Scientist: The starting design is a 79-residue minibinder against a bacterial DUF2147 domain-containing protein.

Target: MKQKLFILGLLLSLTQHLFAQKPTDNFAGSYKTDDDGALIVISKTSNGFLGIDPAKRVVLKDIKFVDGQWKGLVYNPKKDLTAECELYLVGNKLKIVAHKGILTKTVYWEKL

Starting binder: SLRVTYKEDKKGNIVLTVTDEQTGNKLVIRVRKLKDEYKITAYINGEKVAVGYAKTRKAAMKKMKELVEAFIFFFVPDQ

Computed backbone of the complex, before any changes:
């Protein structure tokens, strides 16, 4: 019993390391937004990643690996408003945690 | 379209309401003037989503503007 619990504890600790973000994480791909189903294409840049909408407007920018996290900006071109964000790959989804002022919202985009 | 109502009393307390008529999503911001500061509380669809503080009325108004922009960004469909 104790040996199995100790081994399980080690495996859980190792899996926590497997879920940690890395500078080699790859967000590139095509995604469908969860609100209106827009197609967003994320491409790798020299310093991180960039996301464009179907009209070729930049909607994710300055996505860089900083202090163990992928951080950047999300921009809505129709409203001309920007929020700060963190990006996470969670299964086959892109999790975006967006912050604007004291308000935070999490959205998930499906990778196509 | 957005429907906006704004009320401020003589004590400096404010209630701002922003409703998106298309979705029914509703932001209510309440600002309470305290002795040495302002307390800002935001509700979306009846749920408290944020509490903040500001030392001046100008700073409280800035936080209100930021909350409205965040509501528009997150809860109002593009048009």

How does it sit?

Colleague: All structures and binding outcomes here are computed predictions, with nothing measured experimentally. The binder's helix lies across the target's strands. Binder Phe73 touches target Val74, Asn76, Leu81, Thr82, Ala83 and Lys100, while binder Phe74 meets target Ala98, Lys100, Leu103 and Lys105. The binder's sheet and helix both reach target Ile102 and Leu103, and its tail holds target Lys79.

Scientist: The first trial changes binder valine 49 to leucine and isoleucine 72 to glutamate. True or false: predicted binding stays about equal?

Colleague: False, it is worse. Val49 originally rests on target Leu103, and Ile72 on target Lys79 and Leu81. The variant cannot be placed reliably, and neither mutation can be blamed alone. The starting design remains the baseline.

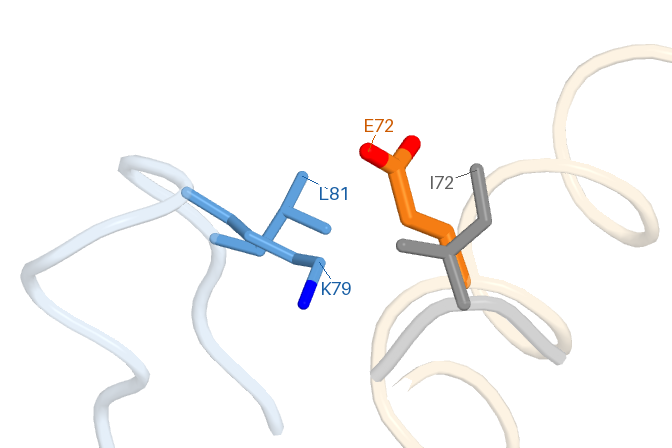
Binder isoleucine 72 to glutamate, with the old side chain gray, the new one orange, and target Lys79 and Leu81 blue. Throughout, dashed lines are the polar contacts of just the one model drawn; only those that persist from model to model count as bonds in the text.

Scientist: Suppose the baseline acquires alanine 50 to tyrosine and phenylalanine 74 to leucine. Which way does binding move?

Colleague: Downward, by prediction. Ala50 sits against target Ile102, where tyrosine may be crowded, and leucine may underfill Phe74's site. With no dependable pose, both remain guesses.

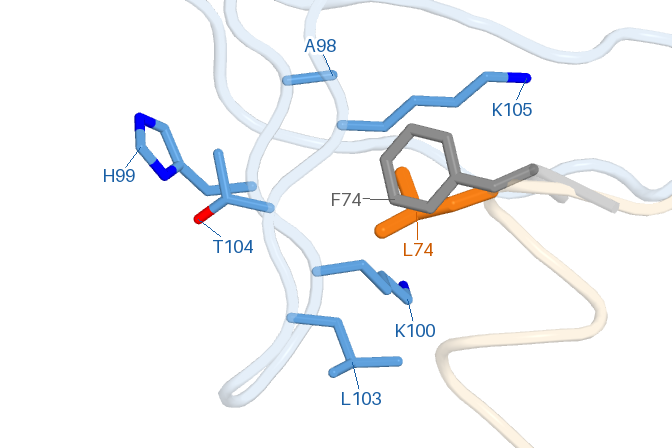
Binder phenylalanine 74 to leucine, near target Ala98, Lys100, Leu103 and Lys105.

Scientist: What would you anticipate from binder phenylalanine 73 to methionine?

Colleague: A large predicted improvement, making this the baseline. Methionine keeps target Val74, Leu81, Thr82 and Ala83, but gives up Asn76, Lys100 and a backbone hydrogen bond to Lys79. Binder Phe74 now reaches target Ala83 too. A flexible hydrophobic chain may fit here better than a rigid ring, letting its neighbor settle.

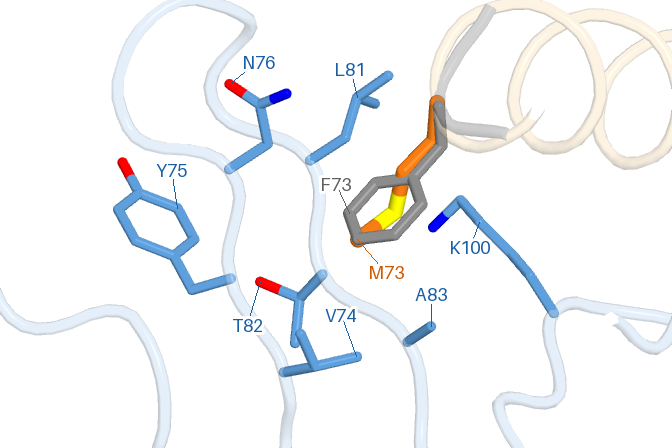
Binder phenylalanine 73 to methionine, near target Val74, Leu81, Thr82 and Ala83.

Scientist: Changing binder alanine 70 to glutamate and methionine 73 to asparagine leaves binding similar. True or false?

Colleague: False, it is predicted to be far worse, with no reliable pose. Ala70 nestles against target Lys100 and Leu103, and Met73 covers target Val74 and Leu81. Polar replacements may be costly to bury there.

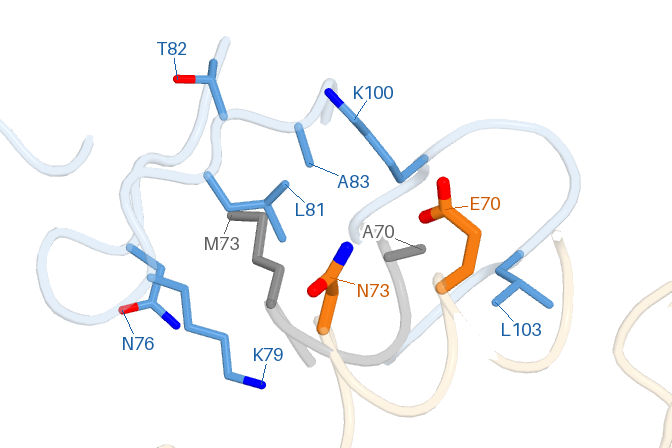
Binder alanine 70 to glutamate and methionine 73 to asparagine, near target Leu81, Lys100 and Leu103.

Scientist: If binder methionine 73 and phenylalanine 75 both become glutamine, where does binding go?

Colleague: Sharply down in the prediction, and the placement becomes uncertain. Phe75 only grazes target Lys105, so I suspect the loss of Met73's hydrophobic packing, though this trial cannot separate them.

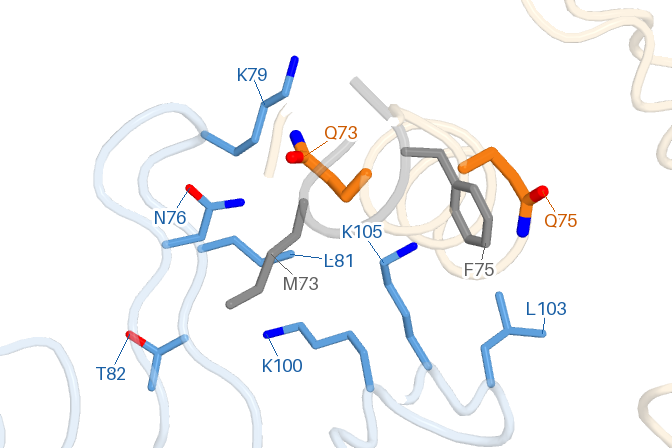
Binder methionine 73 and phenylalanine 75 to glutamine, near target Leu81 and Lys105.

Scientist: What do you expect from binder proline 77 to aspartate?

Colleague: A decline in predicted binding. Either residue just brushes target Lys79. Binder Met73 gains a backbone hydrogen bond to that lysine, but binder Asp78 loses its hydrogen bond to target Asn76. Proline's stiffness may help position the tail.

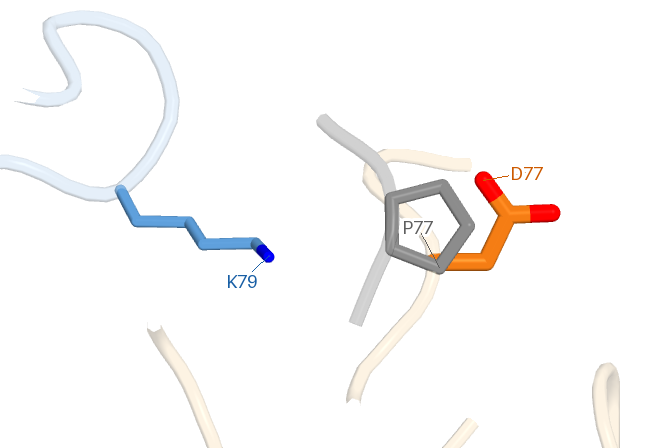
Binder proline 77 to aspartate, beside target Lys79.

Scientist: With alanine 42 to valine and alanine 70 to histidine, the binder does about as well. True?

Colleague: False, modelled binding is far worse, and no trustworthy pose emerges. Ala42 has no consistent target contact, while Ala70 lies against target Lys100 and Leu103. Added bulk could disturb the fold, the interface or both.

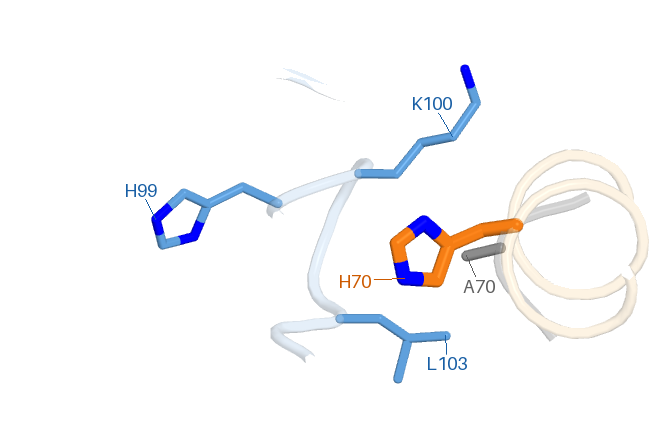
Binder alanine 70 to histidine, near target His99, Lys100 and Leu103.

Scientist: Imagine the baseline with glutamate 66 to tryptophan. Which direction does binding take?

Colleague: Steeply downward, as computed. Glutamate skims target Gly101, whereas tryptophan finds no lasting partner. Binder Phe74 gains target His99, but binder Asp78 approaches target Asp35. Repulsion between those negative charges may contribute.

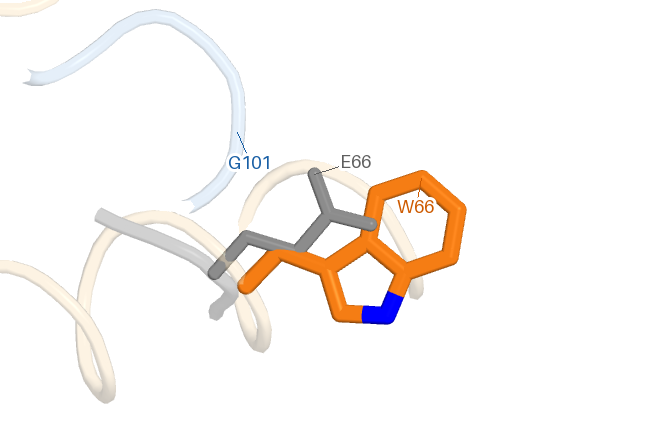
Binder glutamate 66 to tryptophan, beside target Gly101.

Scientist: What would binder isoleucine 72 to aspartate with methionine 73 to leucine do?

Colleague: Essentially nothing to predicted binding, so the baseline stays. Asp72 keeps isoleucine's contacts and adds a salt bridge to target Lys79. Leu73 retains target Leu81, Thr82 and Ala83 but misses Val74. A gain and a loss may cancel, or both may be minor.

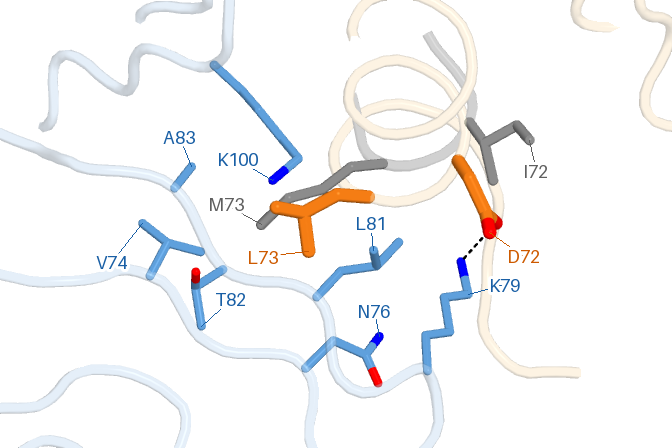
Binder isoleucine 72 to aspartate and methionine 73 to leucine, near target Val74, Lys79 and Leu81.

Scientist: True or false: binder lysine 10 to proline leaves binding about level?

Colleague: True, by prediction, and it is not carried forward. Neither residue at this loop position makes sustained contact with the target.

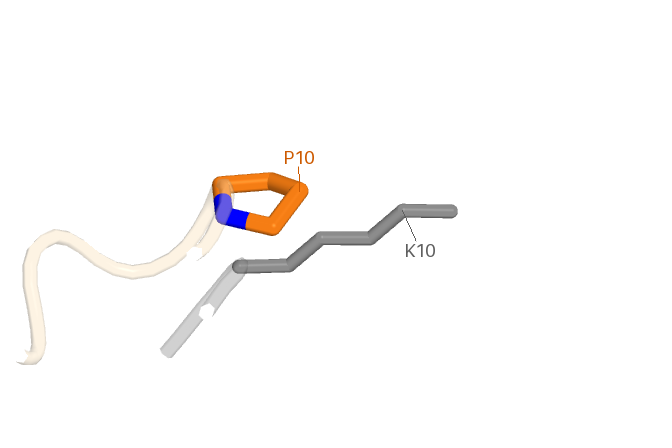
Binder lysine 10 to proline, with no target residue close enough to draw.

Scientist: Say the baseline takes methionine 73 to tyrosine and aspartate 78 to tryptophan. Where does binding head?

Colleague: Far lower, the prediction says, with no credible placement. Tyrosine returns a ring to where methionine outperforms phenylalanine. Tryptophan cannot reproduce Asp78's salt bridge to target Lys79. Either could hurt.

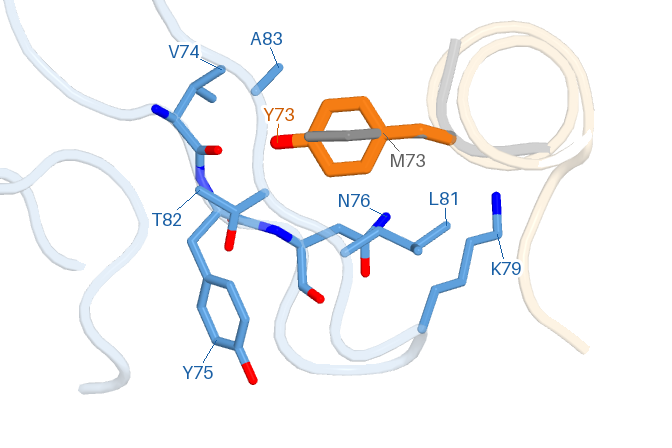
Binder methionine 73 to tyrosine, laid onto the earlier design's pose, near target Val74, Asn76 and Leu81.

Scientist: What do you foresee for binder alanine 70 to asparagine with methionine 73 to phenylalanine?

Colleague: A large predicted decline, with the pose unresolved. Restoring phenylalanine undoes the earlier gain around target Leu81 and Ala83, so we cannot tell what asparagine does beside target Lys100 and Leu103.

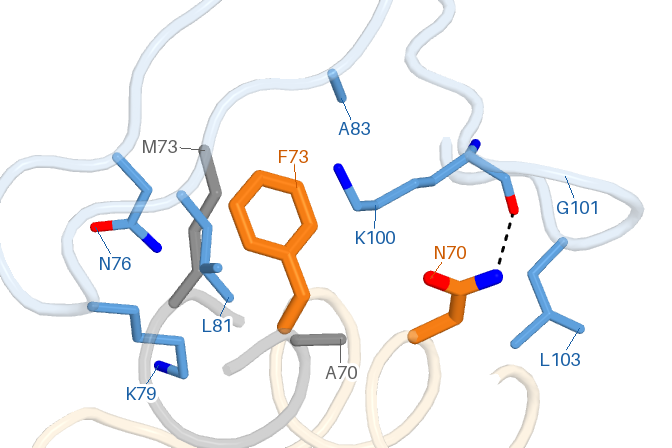
Binder alanine 70 to asparagine and methionine 73 to phenylalanine, near target Leu81, Ala83, Lys100 and Leu103.

Scientist: A binder with glutamate 69 to tyrosine roughly matches the baseline. True or false?

Colleague: False, its computed binding is far worse. Glutamate leans on target Leu81, in a region rich in lysines that may favor its negative charge. The variant has no reliable pose to confirm that.

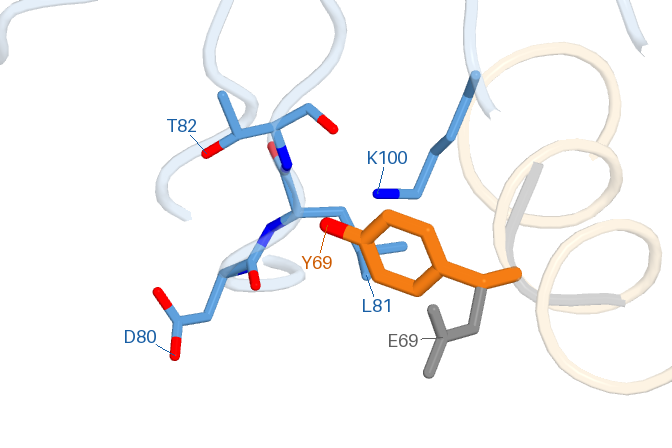
Binder glutamate 69 to tyrosine, laid onto the earlier design's pose, near target Asp80, Leu81, Thr82 and Lys100.

Scientist: Were the baseline to acquire valine 51 to glycine, how would binding shift?

Colleague: Downward, in the prediction. Both residues hardly reach target Ile102. However, binder Ile44 loses target Leu103 and binder Asp78 nears the like-charged target Asp36, although binder Phe74 gains target His99. Glycine may loosen the strand supporting the interface.

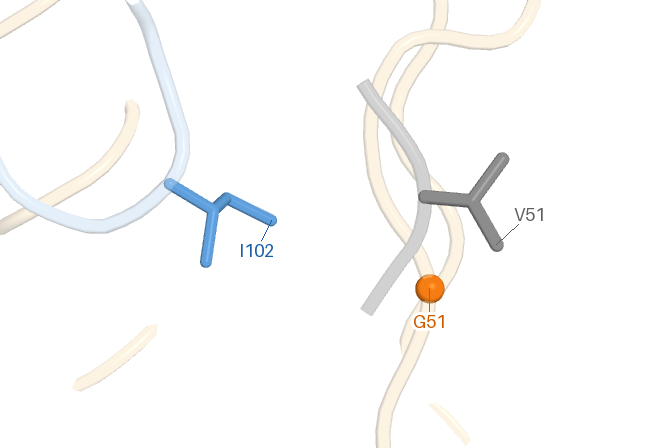
Binder valine 51 to glycine, beside target Ile102.

Scientist: What would you anticipate from binder glutamate 66 to aspartate and phenylalanine 74 to tryptophan?

Colleague: A predicted improvement, and both enter the baseline. Asp66 sits more closely against target Gly101. Trp74 keeps target Ala83, Ala98, Lys100, Leu103 and Lys105, but loses Thr104 and the backbone hydrogen bond to Lys105. Target Leu103 trades binder Ile44 for Ala50, and binder Met73 gains target Asn76. This trial alone cannot divide the credit.

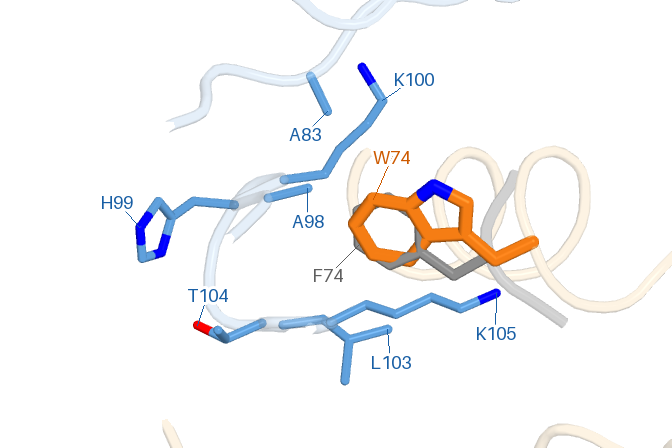
Binder phenylalanine 74 to tryptophan, near target Ala83, Ala98, Leu103 and Lys105.

Scientist: Returning binder tryptophan 74 to phenylalanine, with Asp66 retained, makes little difference. True?

Colleague: False, predicted binding is worse, so tryptophan stays. Phenylalanine recovers target Thr104 and the Lys105 hydrogen bond, but binder Asp66 loses target Gly101 and binder Glu69 loses target Lys100. This isolates a benefit from tryptophan, whose broader ring may better cover the target's alanines and the nonpolar stems of its lysines.

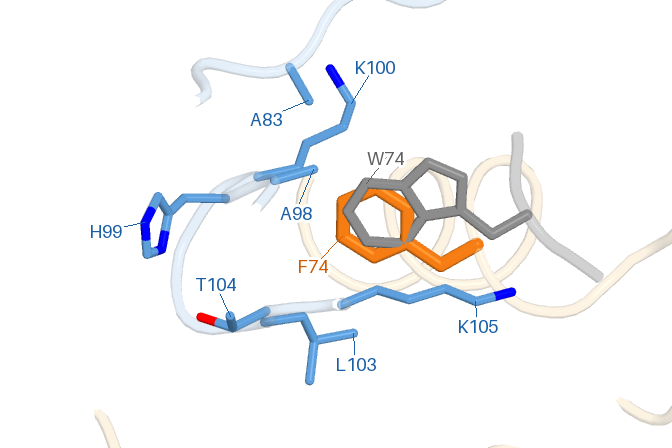
Binder tryptophan 74 to phenylalanine, near target Ala83, Ala98, Thr104 and Lys105.

Scientist: If the baseline acquires leucine 67 to threonine, which way does binding move?

Colleague: Strongly upward, as predicted, and the mutation is kept. Leucine simply touches target Ile102. Threonine keeps that contact, hydrogen bonds to Ile102's backbone and reaches target Leu103. Binder Ala42 and Lys63 also close around Ile102, and binder Trp74 gains target His99. Meanwhile binder Val49 and Ala50 release target Leu103, and binder Asp66 releases target Gly101. The smaller side chain probably admits the target's loop while satisfying a polar backbone group.

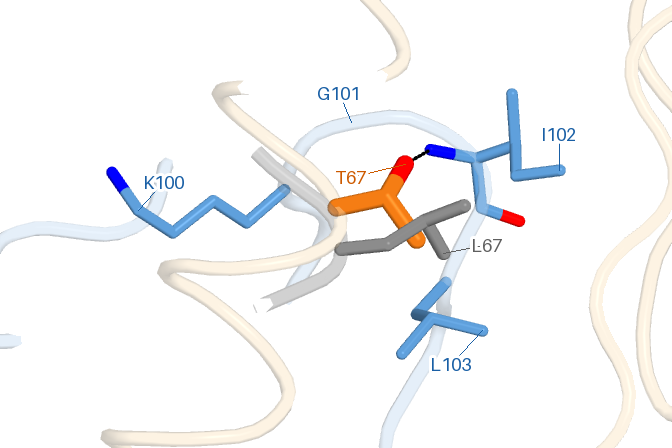
Binder leucine 67 to threonine, near target Lys100, Gly101, Ile102 and Leu103.

Scientist: Which design is best overall?

Colleague: The one carrying Asp66, Thr67, Met73 and Trp74. It is predicted to bind far better than the start, with a confidently modelled interface.

Final binder: SLRVTYKEDKKGNIVLTVTDEQTGNKLVIRVRKLKDEYKITAYINGEKVAVGYAKTRKAAMKKMKDTVEAFIMWFVPDQ

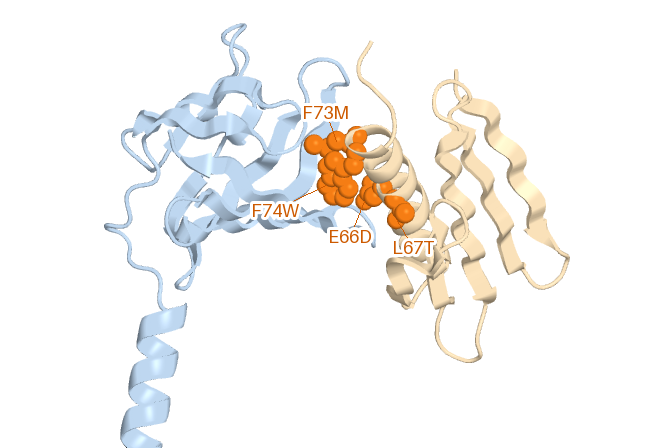
The final complex, with the target pale blue, the binder pale orange and side chains that differ from the start as orange spheres.

Scientist: What does this target want from a binder?

Colleague: The predictions favor three features along the binder's helix. Position 67 suits a small hydrogen-bonding threonine against the backbone of target Ile102, a residue also surrounded by binder Ile40, Ala42, Ala50 and Lys63. Position 73 suits flexible, hydrophobic methionine over target Val74, Leu81 and Ala83, with leucine tolerated alongside binder Asp72. Position 74 suits a broad tryptophan ring against target Ala98, Leu103 and Lys105.

Around these, the favored design has acidic partners for the target's lysines: binder Glu69 pairs with target Lys100, and binder Asp78 with target Lys79. Keeping binder Ala70 small looks prudent, though its replacements all come with other mutations.

In the binder, the predictions disfavor phenylalanine at 73, tryptophan at 66, tyrosine at 69, glycine at 51 and aspartate at 77, so even residues at the interface's edge deserve care. Polar amides and tyrosine at 73 also look unfavorable, but only on the evidence of paired mutations.